A tyrosine on a β-strand, flanked by an aspartate and bordering a methionine-rich helical surface, distinguishes this site on a response regulator from Desulfovibrionales. The binder is a 92-residue minibinder. All structures and binding outcomes described here are computational predictions, not experimental measurements.

Target sequence: MAEDRILLIDDEAHFVAATAKRLRRRGFSVLEANNGPDGLRFLERETVDAVVLDVGMPDMDGIQVLRELKMRFPQVQVLMLTGHGNMEVAISGMAMGAFDYLMKPVELEVLVGKIREACARRKKAEEGSGME

Starting binder sequence: MNLKFNTREQLETILNLARGIARAEEVKGRPITAKELVEITKKVYKDFGDNLIAPYGNPDDVKYAVDLAIFVFKDFGVTPSELVEYLEKLRQ

This is the structural model for those sequences.
């Protein structure tokens, strides 16, 4: 059974590094990106089941990153992280097809559970692709 | 309530929008206000209107879903969580 592959995109380097370590301890394969362009570049070369995307990044519009993900990698499930002042952004992302969103600060067990749900959705899509 | 949809994109859009709003109400511990609903609507419409190539679906489907959600919330007093439950059963 293939290991679930996660990409974290968040400009807070310490948060990304700490979260990645905790997720790897839970059996995930984790790629780390501190901006949208680097995250999208990883996806050009790596297979990913789910992306955890900070939609509050000051240097990149999170909706634009989500748009690129859905256009270029439509099978990848996107889980958004947002702050209280950016809930409209996350809700708009839901309407555009993101898997779900969570409020920062996020509890690890909640995050793990949602990531597992997202990965399960991707795997069901792969299993059914030949049958449509 | 007996909602009908012309496309799966319409159903998925309003379901996802309702899920996003329901989560916001959980976080806030209260219903969203009419003003908050207006701001959410503006953001959705702006994100859609600024991009001719939507991340998914037809522009008209997104507008329909937003307009229907507003109508349901304002005129029928249905909560976002109740709409999610209804739409999830309808999707099955």
């Amino acid at each position: 059974m293939a290991e679930d592959r996660i990409l974290l995109i968040d400009d807070e380097a310490h948060f990304v590094a700490a979260t990645a370590k905790r997720l790897r301890r839970r059996g995930f394969s984790v790629l780390e990106a501190n901006n949208g362009p680097d995250g999208l570049r990883f996806l050009e070369r790596e297979t990913v089941d789910a992306v955890v995307l900070d939609v509050g990044m000051p240097d990149m519009d999170g909706i634009q990153v989500l748009r690129e993900l859905k256009m270029r990698f439509p099978q990848v499930q996107v889980l958004m992280l947002t702050g209280h002042g950016n809930m409209e952004v996350a809700i708009s992302g839901m309407a555009m097809g993101a898997f779900d969103y969570l409020m920062k600060p996020v509890e690890l067990e909640v995050l793990v559970g949602k990531i597992r749900e997202a990965c399960a959705r991707r795997k069901k899509a792969e299993e059914g692709s030949g049958m449509e | 309530m007996n909602l009908k949809f012309n496309t799966r994109e319409q159903l998925e859009t309003i379901l996802n929008l309702a899920r996003g709003i329901a989560r916001a109400e959980e976080v806030k511990g209260r219903p969203i206000t009419a003003k908050e609903l207006v701001e959410i609507t503006k953001k959705v419409y702006k994100d859609f209107g600024d991009n001719l190539i939507a991340p998914y679906g037809n522009p008209d489907d997104v507008k329909y879903a937003v307009d229907l959600a507003i109508f349901v919330f304002k005129d029928f007093g249905v909560t976002p969580s109740e709409l999610v439950e209804y739409l999830e059963k309808l999707r099955q």

In the starting complex, binder helix 1 lies against that tyrosine, target Y101, and against target M87, I91 and M94. Binder helix 2 extends across target E88, S92 and M96 toward R67 and M71. Each step makes one or two swaps in the incumbent, the best binder so far, and is compared with it.

## Step 1: V44Y

V44Y enlarges a helix 2 valine that rests on target S92. The predicted binding verdict is much worsened, and the swap is dropped. The variant adopts no reliable pose, probably because the space against the target helix cannot hold an aromatic ring.

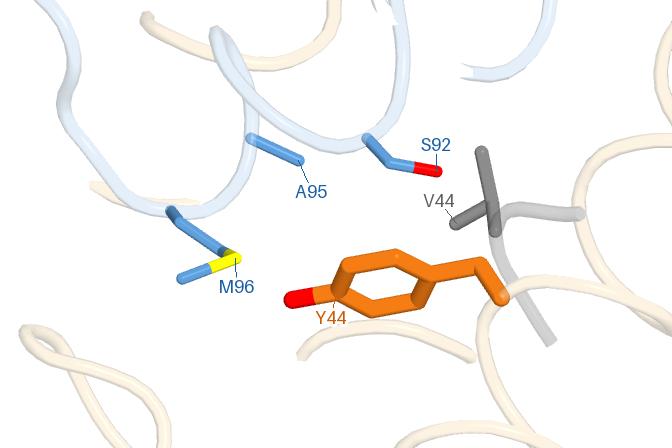
Binder swap V44Y with target S92, A95 and M96; close-ups show the old side chain in gray, the new one in orange and target residues in blue. The close-ups each come from a single predicted structure, whose polar contacts are dashed; the discussion ignores those that don't recur across predictions.

## Step 2: I21W and K43G

These swaps replace binder I21, which contacts target I91, and binder K43, which lies against target E88 and V89. Relative to the incumbent, the pair is predicted to strongly disfavor complex formation and is discarded. No dependable placement emerges. Tryptophan may crowd the interface and glycine may loosen helix 2, but their effects cannot be separated.

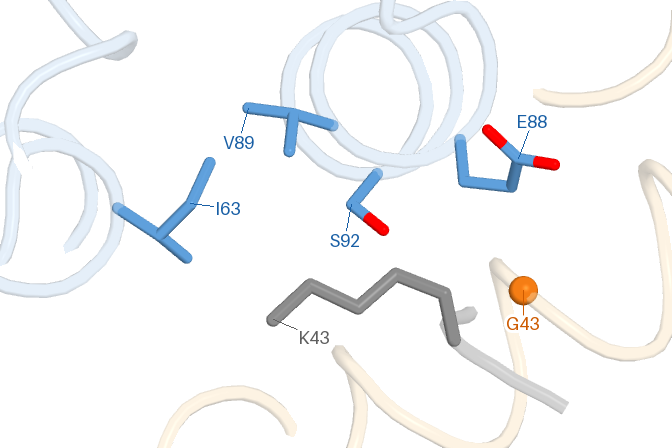
Binder swap K43G with target I63, E88, V89 and S92.

## Step 3: I53R

I53R puts a charge where helix 2 meets target M71. With it, the modelled complex seems about as tightly bound, so the incumbent stays. The arginine finds no lasting partner, which suggests that the isoleucine's contact contributes little.

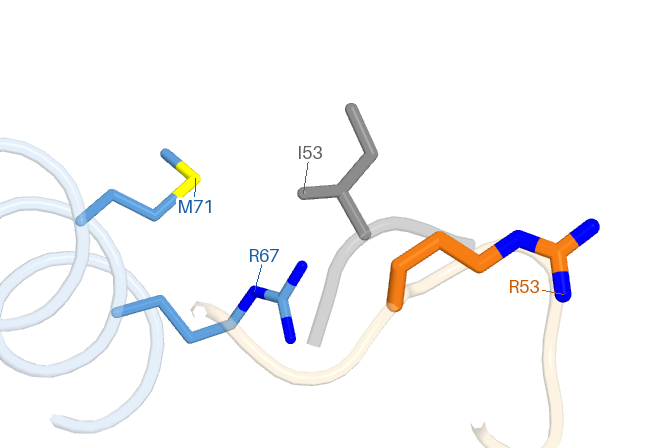
Binder swap I53R beside target R67 and M71.

## Step 4: N16M

N16M replaces a helix 1 asparagine that leans on target M94. Against the target, the variant is predicted to perform worse than the incumbent and is set aside. Methionine touches the same residue, so the contacts do not explain the loss.

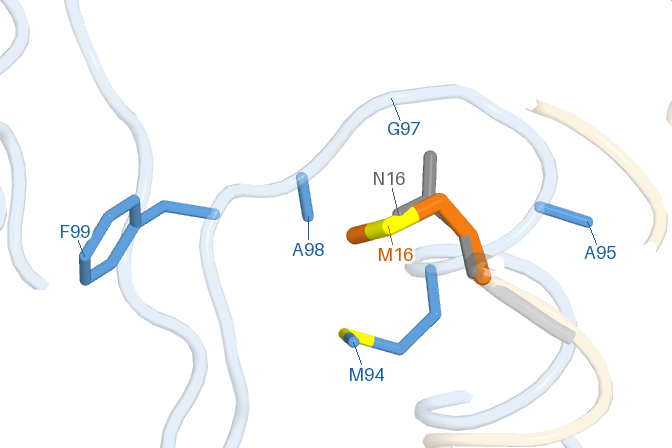
Binder swap N16M with target M94, A95, G97, A98 and F99.

## Step 5: R23V and Y56F

Binder R23 forms a salt bridge with target D100, lies against Y101 and hydrogen-bonds to its backbone, despite the nearby positive charge of target K114. Binder Y56 grazes target M96. The double mutant is expected to bind far less avidly than the incumbent and is rejected.

V23 meets target A90 and Y101, and F56 settles on M96, but the pose shifts and the backbone hydrogen bonds from binder G20 and A24 to Y101 disappear. Losing the arginine's polar anchor is a plausible cause, although neither swap is tested alone.

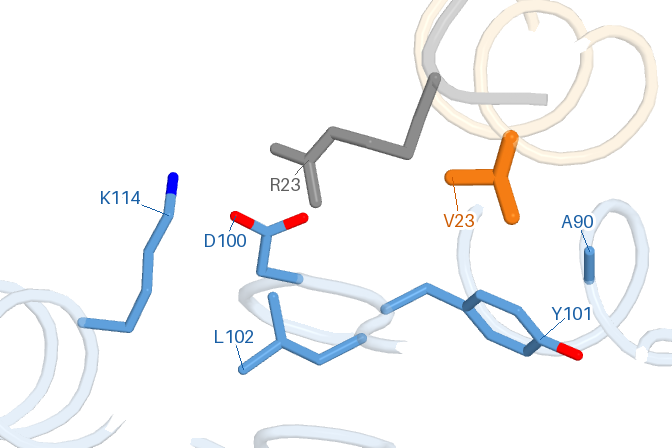
Binder swap R23V with target A90, D100, Y101, L102 and K114.

## Step 6: T13L and D47E

Binder T13, in helix 1, skims target A95. Binder D47, in helix 2, contacts target I63 and M96 and hydrogen-bonds to S92. The computed binding verdict is improved, and both swaps enter the incumbent.

L13 still only skims A95, while E47 makes no persistent contact. Binder L17 gains target A95, V27 trades M87 for Y101, I40 moves from I91 to M87, and G20 loses its hydrogen bond. Withdrawing a carboxylate from a largely nonpolar patch may lower the cost of shedding water, but neither swap can be credited alone.

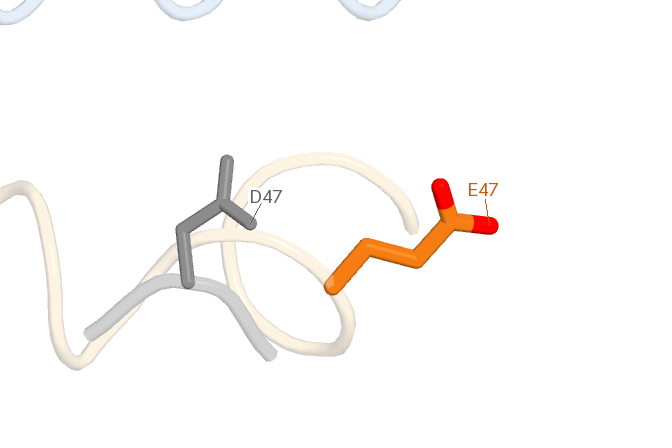
Binder swap D47E, with the old binder laid onto the new pose and no target residue close enough to draw.

## Step 7: G20M

G20M adds a long side chain where helix 1 lightly touches target I91, M94 and Y101. Relative to the incumbent, it is predicted to strongly disfavor complex formation and is dropped. The binder has no well-defined position on the target, probably because methionine blocks the close approach that glycine allows.

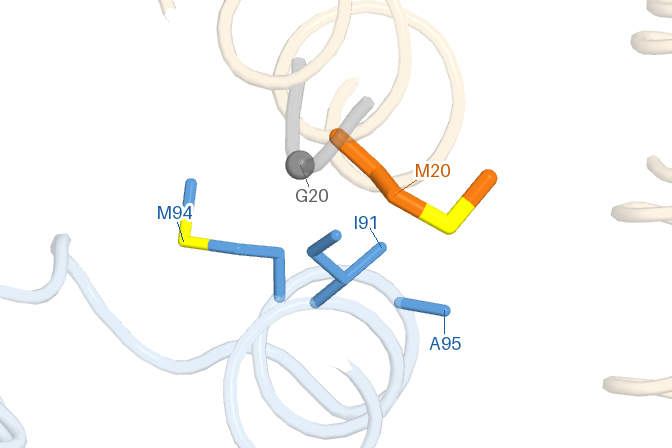
Binder swap G20M facing target I91, M94 and A95.

## Step 8: K43R

K43R replaces a helix 2 lysine that now both rests on target E88 and forms a salt bridge with it. With this swap, the predicted complex seems about as tightly bound, and lysine is retained. Arginine reproduces both interactions, so either long, positive side chain appears suitable.

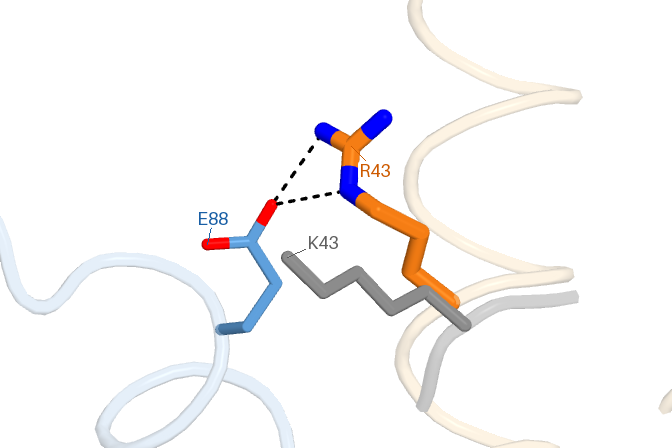
Binder swap K43R beside target E88.

## Step 9: L13K and A54L

Binder L13 brushes target A95, and binder A54, in helix 2, sits against target R67 and M71. The variant is computed to perform far worse against the target than the incumbent, and neither swap is kept. No trustworthy pose remains. Leucine may be too bulky at position 54, or lysine may be poorly suited to the edge of a nonpolar surface.

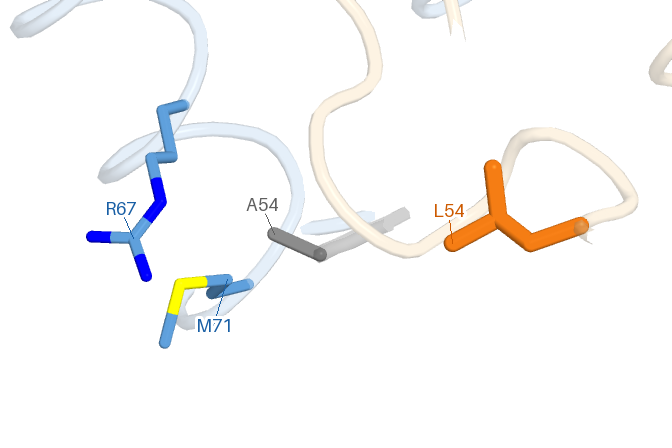
Binder swap A54L with target R67 and M71, the variant laid onto the earlier design's pose.

## Step 10: V27F and I40Y

Binder V27, in helix 1, contacts target Y101 and M103, while I40, in helix 2, contacts target M87. The double mutant is expected to bind less avidly than the incumbent and is discarded.

Both rings reach further, F27 adding target M87 and L102, and Y40 adding E88 and I91. Binder G20 regains its hydrogen bond, but A24 leaves target I91 and P55 leaves M96. The added bulk may prop the binder away from the surface elsewhere.

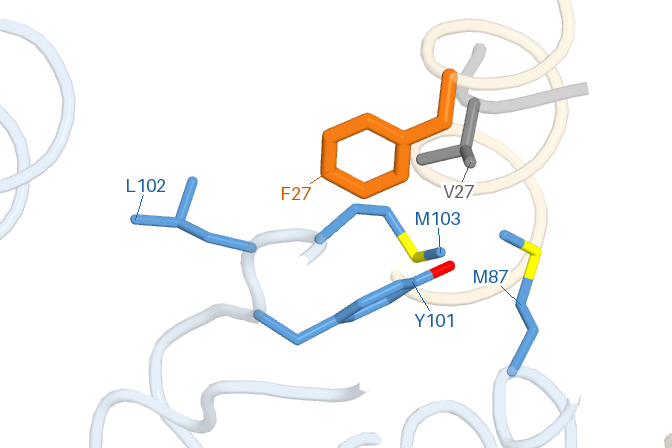
Binder swap V27F with target M87, Y101, L102 and M103.

## Step 11: L17Y and R23N

In helix 1, binder L17 rests on target A95, and R23 engages target D100 and Y101. The predicted binding verdict is much worsened, and the incumbent stands. Y17 contacts target I91 instead, while N23 keeps the interactions with Y101 but loses D100. As in step 5, the missing salt bridge is a likely contributor, though the accompanying swap may also matter.

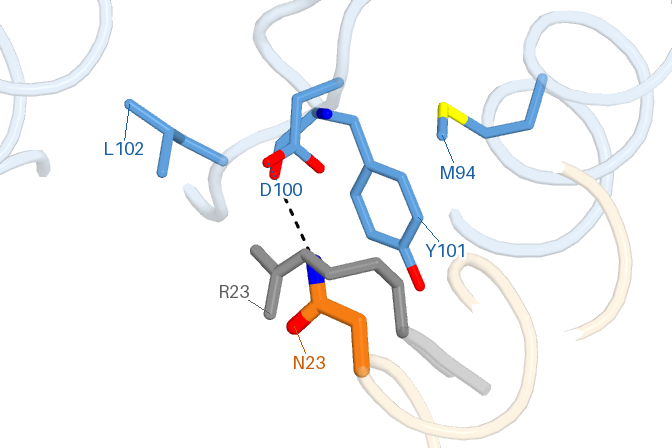
Binder swap R23N with target M94, D100, Y101 and L102.

## Step 12: L13V and P55E

Binder L13 lies just within reach of target A95, and P55, in helix 2, lies against target M96. Relative to the incumbent, the pair is predicted to disfavor complex formation and is not kept. V13 has no stable contact, and E55 still meets M96. A charge against methionine may be costly, as may shortening the leucine.

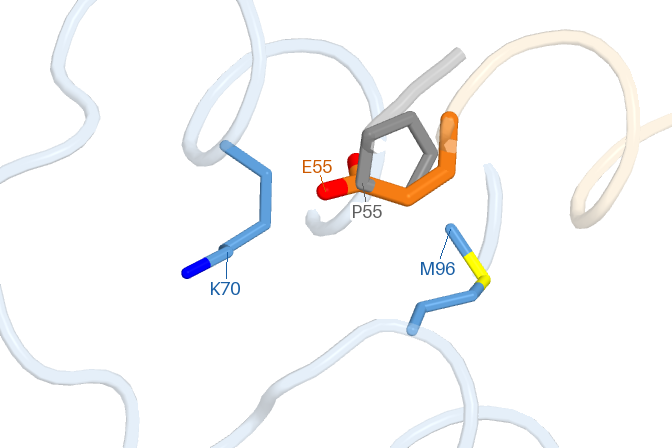
Binder swap P55E beside target K70 and M96.

## Step 13: F48H

F48H alters a helix 2 ring that covers target E88, V89 and S92. Against the target, the variant is predicted to perform on par with the incumbent, which keeps phenylalanine. Histidine retains only S92, suggesting that the wider coverage is dispensable.

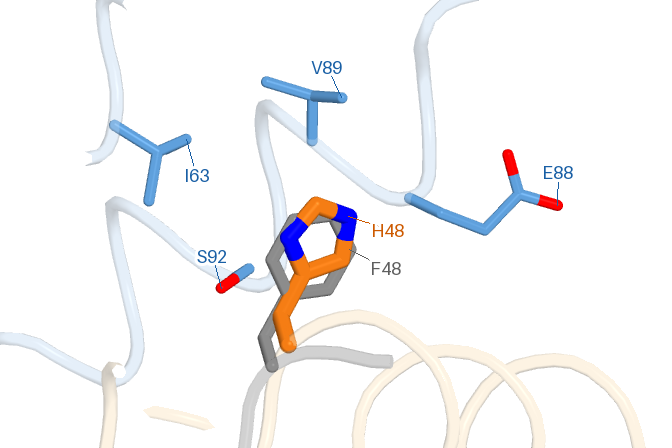
Binder swap F48H with target I63, E88, V89 and S92.

## Step 14: R91E

R91E reverses the charge of a binder residue in helix 4 that has no sustained contact with the target. The mutant is expected to bind far less avidly than the incumbent and is rejected. Glutamate likewise lacks a partner, and binder R19 is no longer close to target R121. These contacts do not explain the result; an effect on the binder's fold or overall charge is possible.

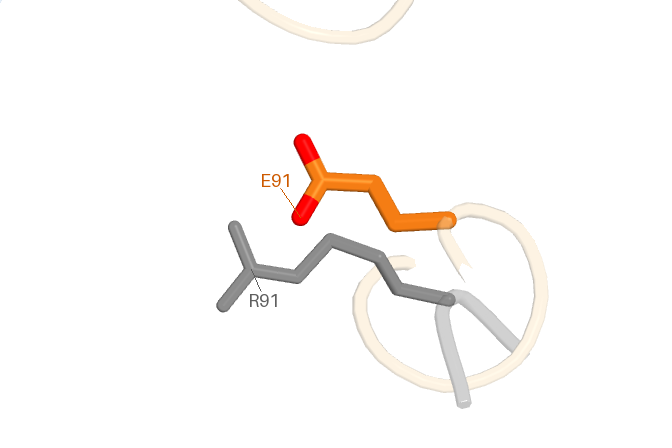
Binder swap R91E, with no target residue close enough to draw.

## Step 15: L17A

L17A trims the helix 1 leucine that contacts target A95. With it, the modelled complex seems far more loosely bound, so leucine stays. Alanine scarcely reaches A95, and packing is lost between binder R23 and target D100 and between binder N51 and target I63. A large side chain here probably helps seat both helices.

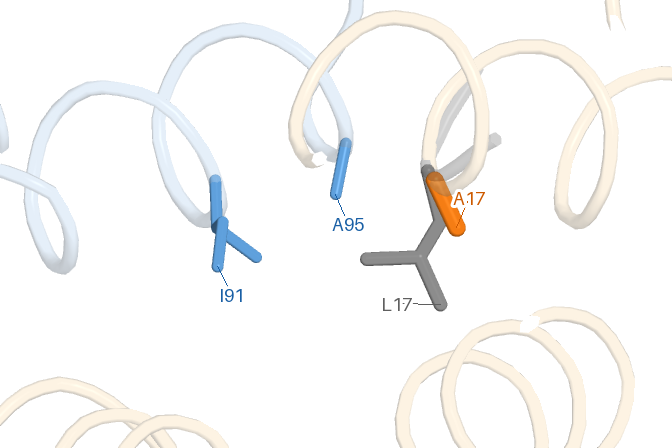
Binder swap L17A facing target I91 and A95.

## Step 16: P55V

P55V replaces the helix 2 proline that lies on target M96. The predicted binding verdict is improved, and the swap joins the incumbent. Valine keeps M96 and adds target R67 and K70, while binder N51 gains a hydrogen bond to R67. Unlike the glutamate of step 12, valine is nonpolar, which likely suits methionine and the aliphatic stems of these basic residues.

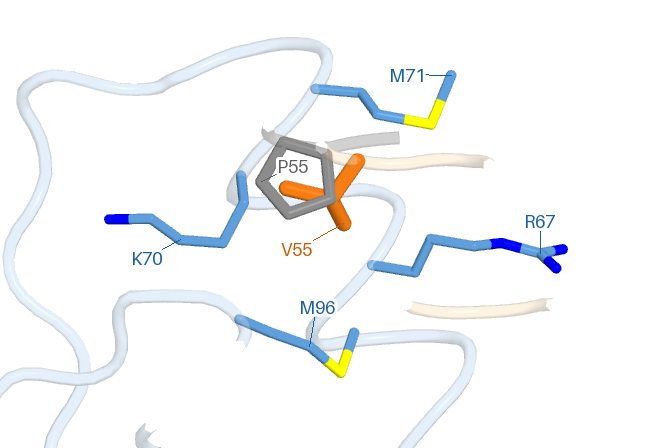
Binder swap P55V with target R67, K70, M71 and M96.

## Step 17: N16L and L17F

Binder N16 and L17 both now touch target A95. Relative to the incumbent, the pair is predicted to leave complex formation essentially unaffected and is not adopted. Both new residues keep A95, and F17 adds target I91. That gain may be offset as binder K43 loses its salt bridge, V44 loses target I91 and V55 loses K70.

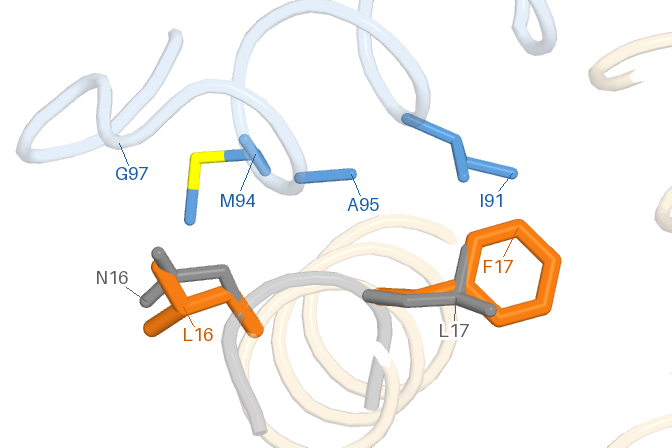
Binder swaps N16L and L17F with target I91, M94, A95 and G97.

## Step 18: G20V

G20V places a branched side chain where helix 1 grazes target I91 and M94. Against the target, the variant is computed to perform far worse than the incumbent and is dropped. Valine contacts both residues, but binder I21 loses target I91, and A24 loses M87 and I91. Together with G20M, this suggests that bulk here wedges the helix off the target.

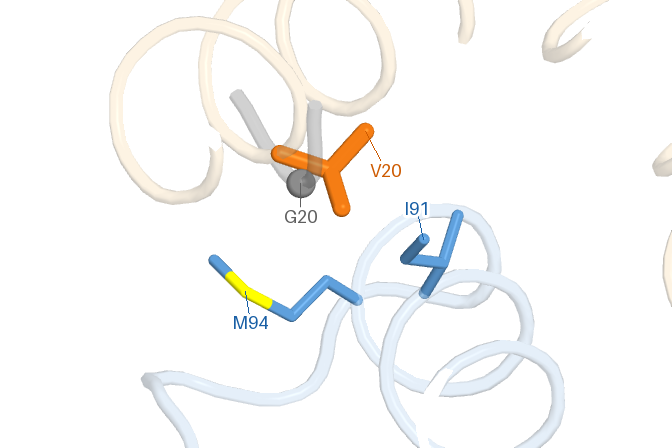
Binder swap G20V facing target I91 and M94.

## Final design and site preferences

The best design overall is that of step 16, carrying T13L, D47E and P55V. It is predicted to bind far better than the start, with a well-defined interface.

Final binder sequence: MNLKFNTREQLELILNLARGIARAEEVKGRPITAKELVEITKKVYKEFGDNLIAVYGNPDDVKYAVDLAIFVFKDFGVTPSELVEYLEKLRQ

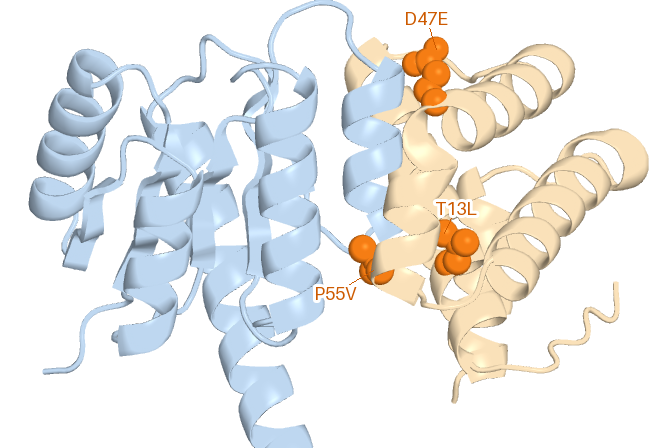
The whole final complex, with the target pale blue, the binder pale orange and side chains that differ from the start as orange spheres.

On binder helix 1, the predictions favor a large nonpolar residue at 17 against target A95, and glycine at 20, which appears to let I21 and A24 reach target I91. They favor arginine at 23 to engage target D100 and Y101, although it is replaced only in paired swaps.

On helix 2, they favor a compact valine at 44, lysine or arginine at 43 opposite target E88, and valine at 55 against target R67, K70 and M96. Binder N51, L52 and Y56 complete this surface around target A95 and M96. Leucine at 13 and glutamate at 47 are favored as a pair, while position 48 tolerates histidine and 53 tolerates arginine.

The predictions disfavor added bulk at binder positions 20 and 44, alanine at 17, methionine at 16 and glutamate at 91. Paired swaps also caution against aromatic rings at 27 and 40 and, less directly, tryptophan at 21, glycine at 43, leucine at 54 and new charges at 13 or 55. Overall, they favor close nonpolar packing flanked by positive side chains that meet target D100 and E88.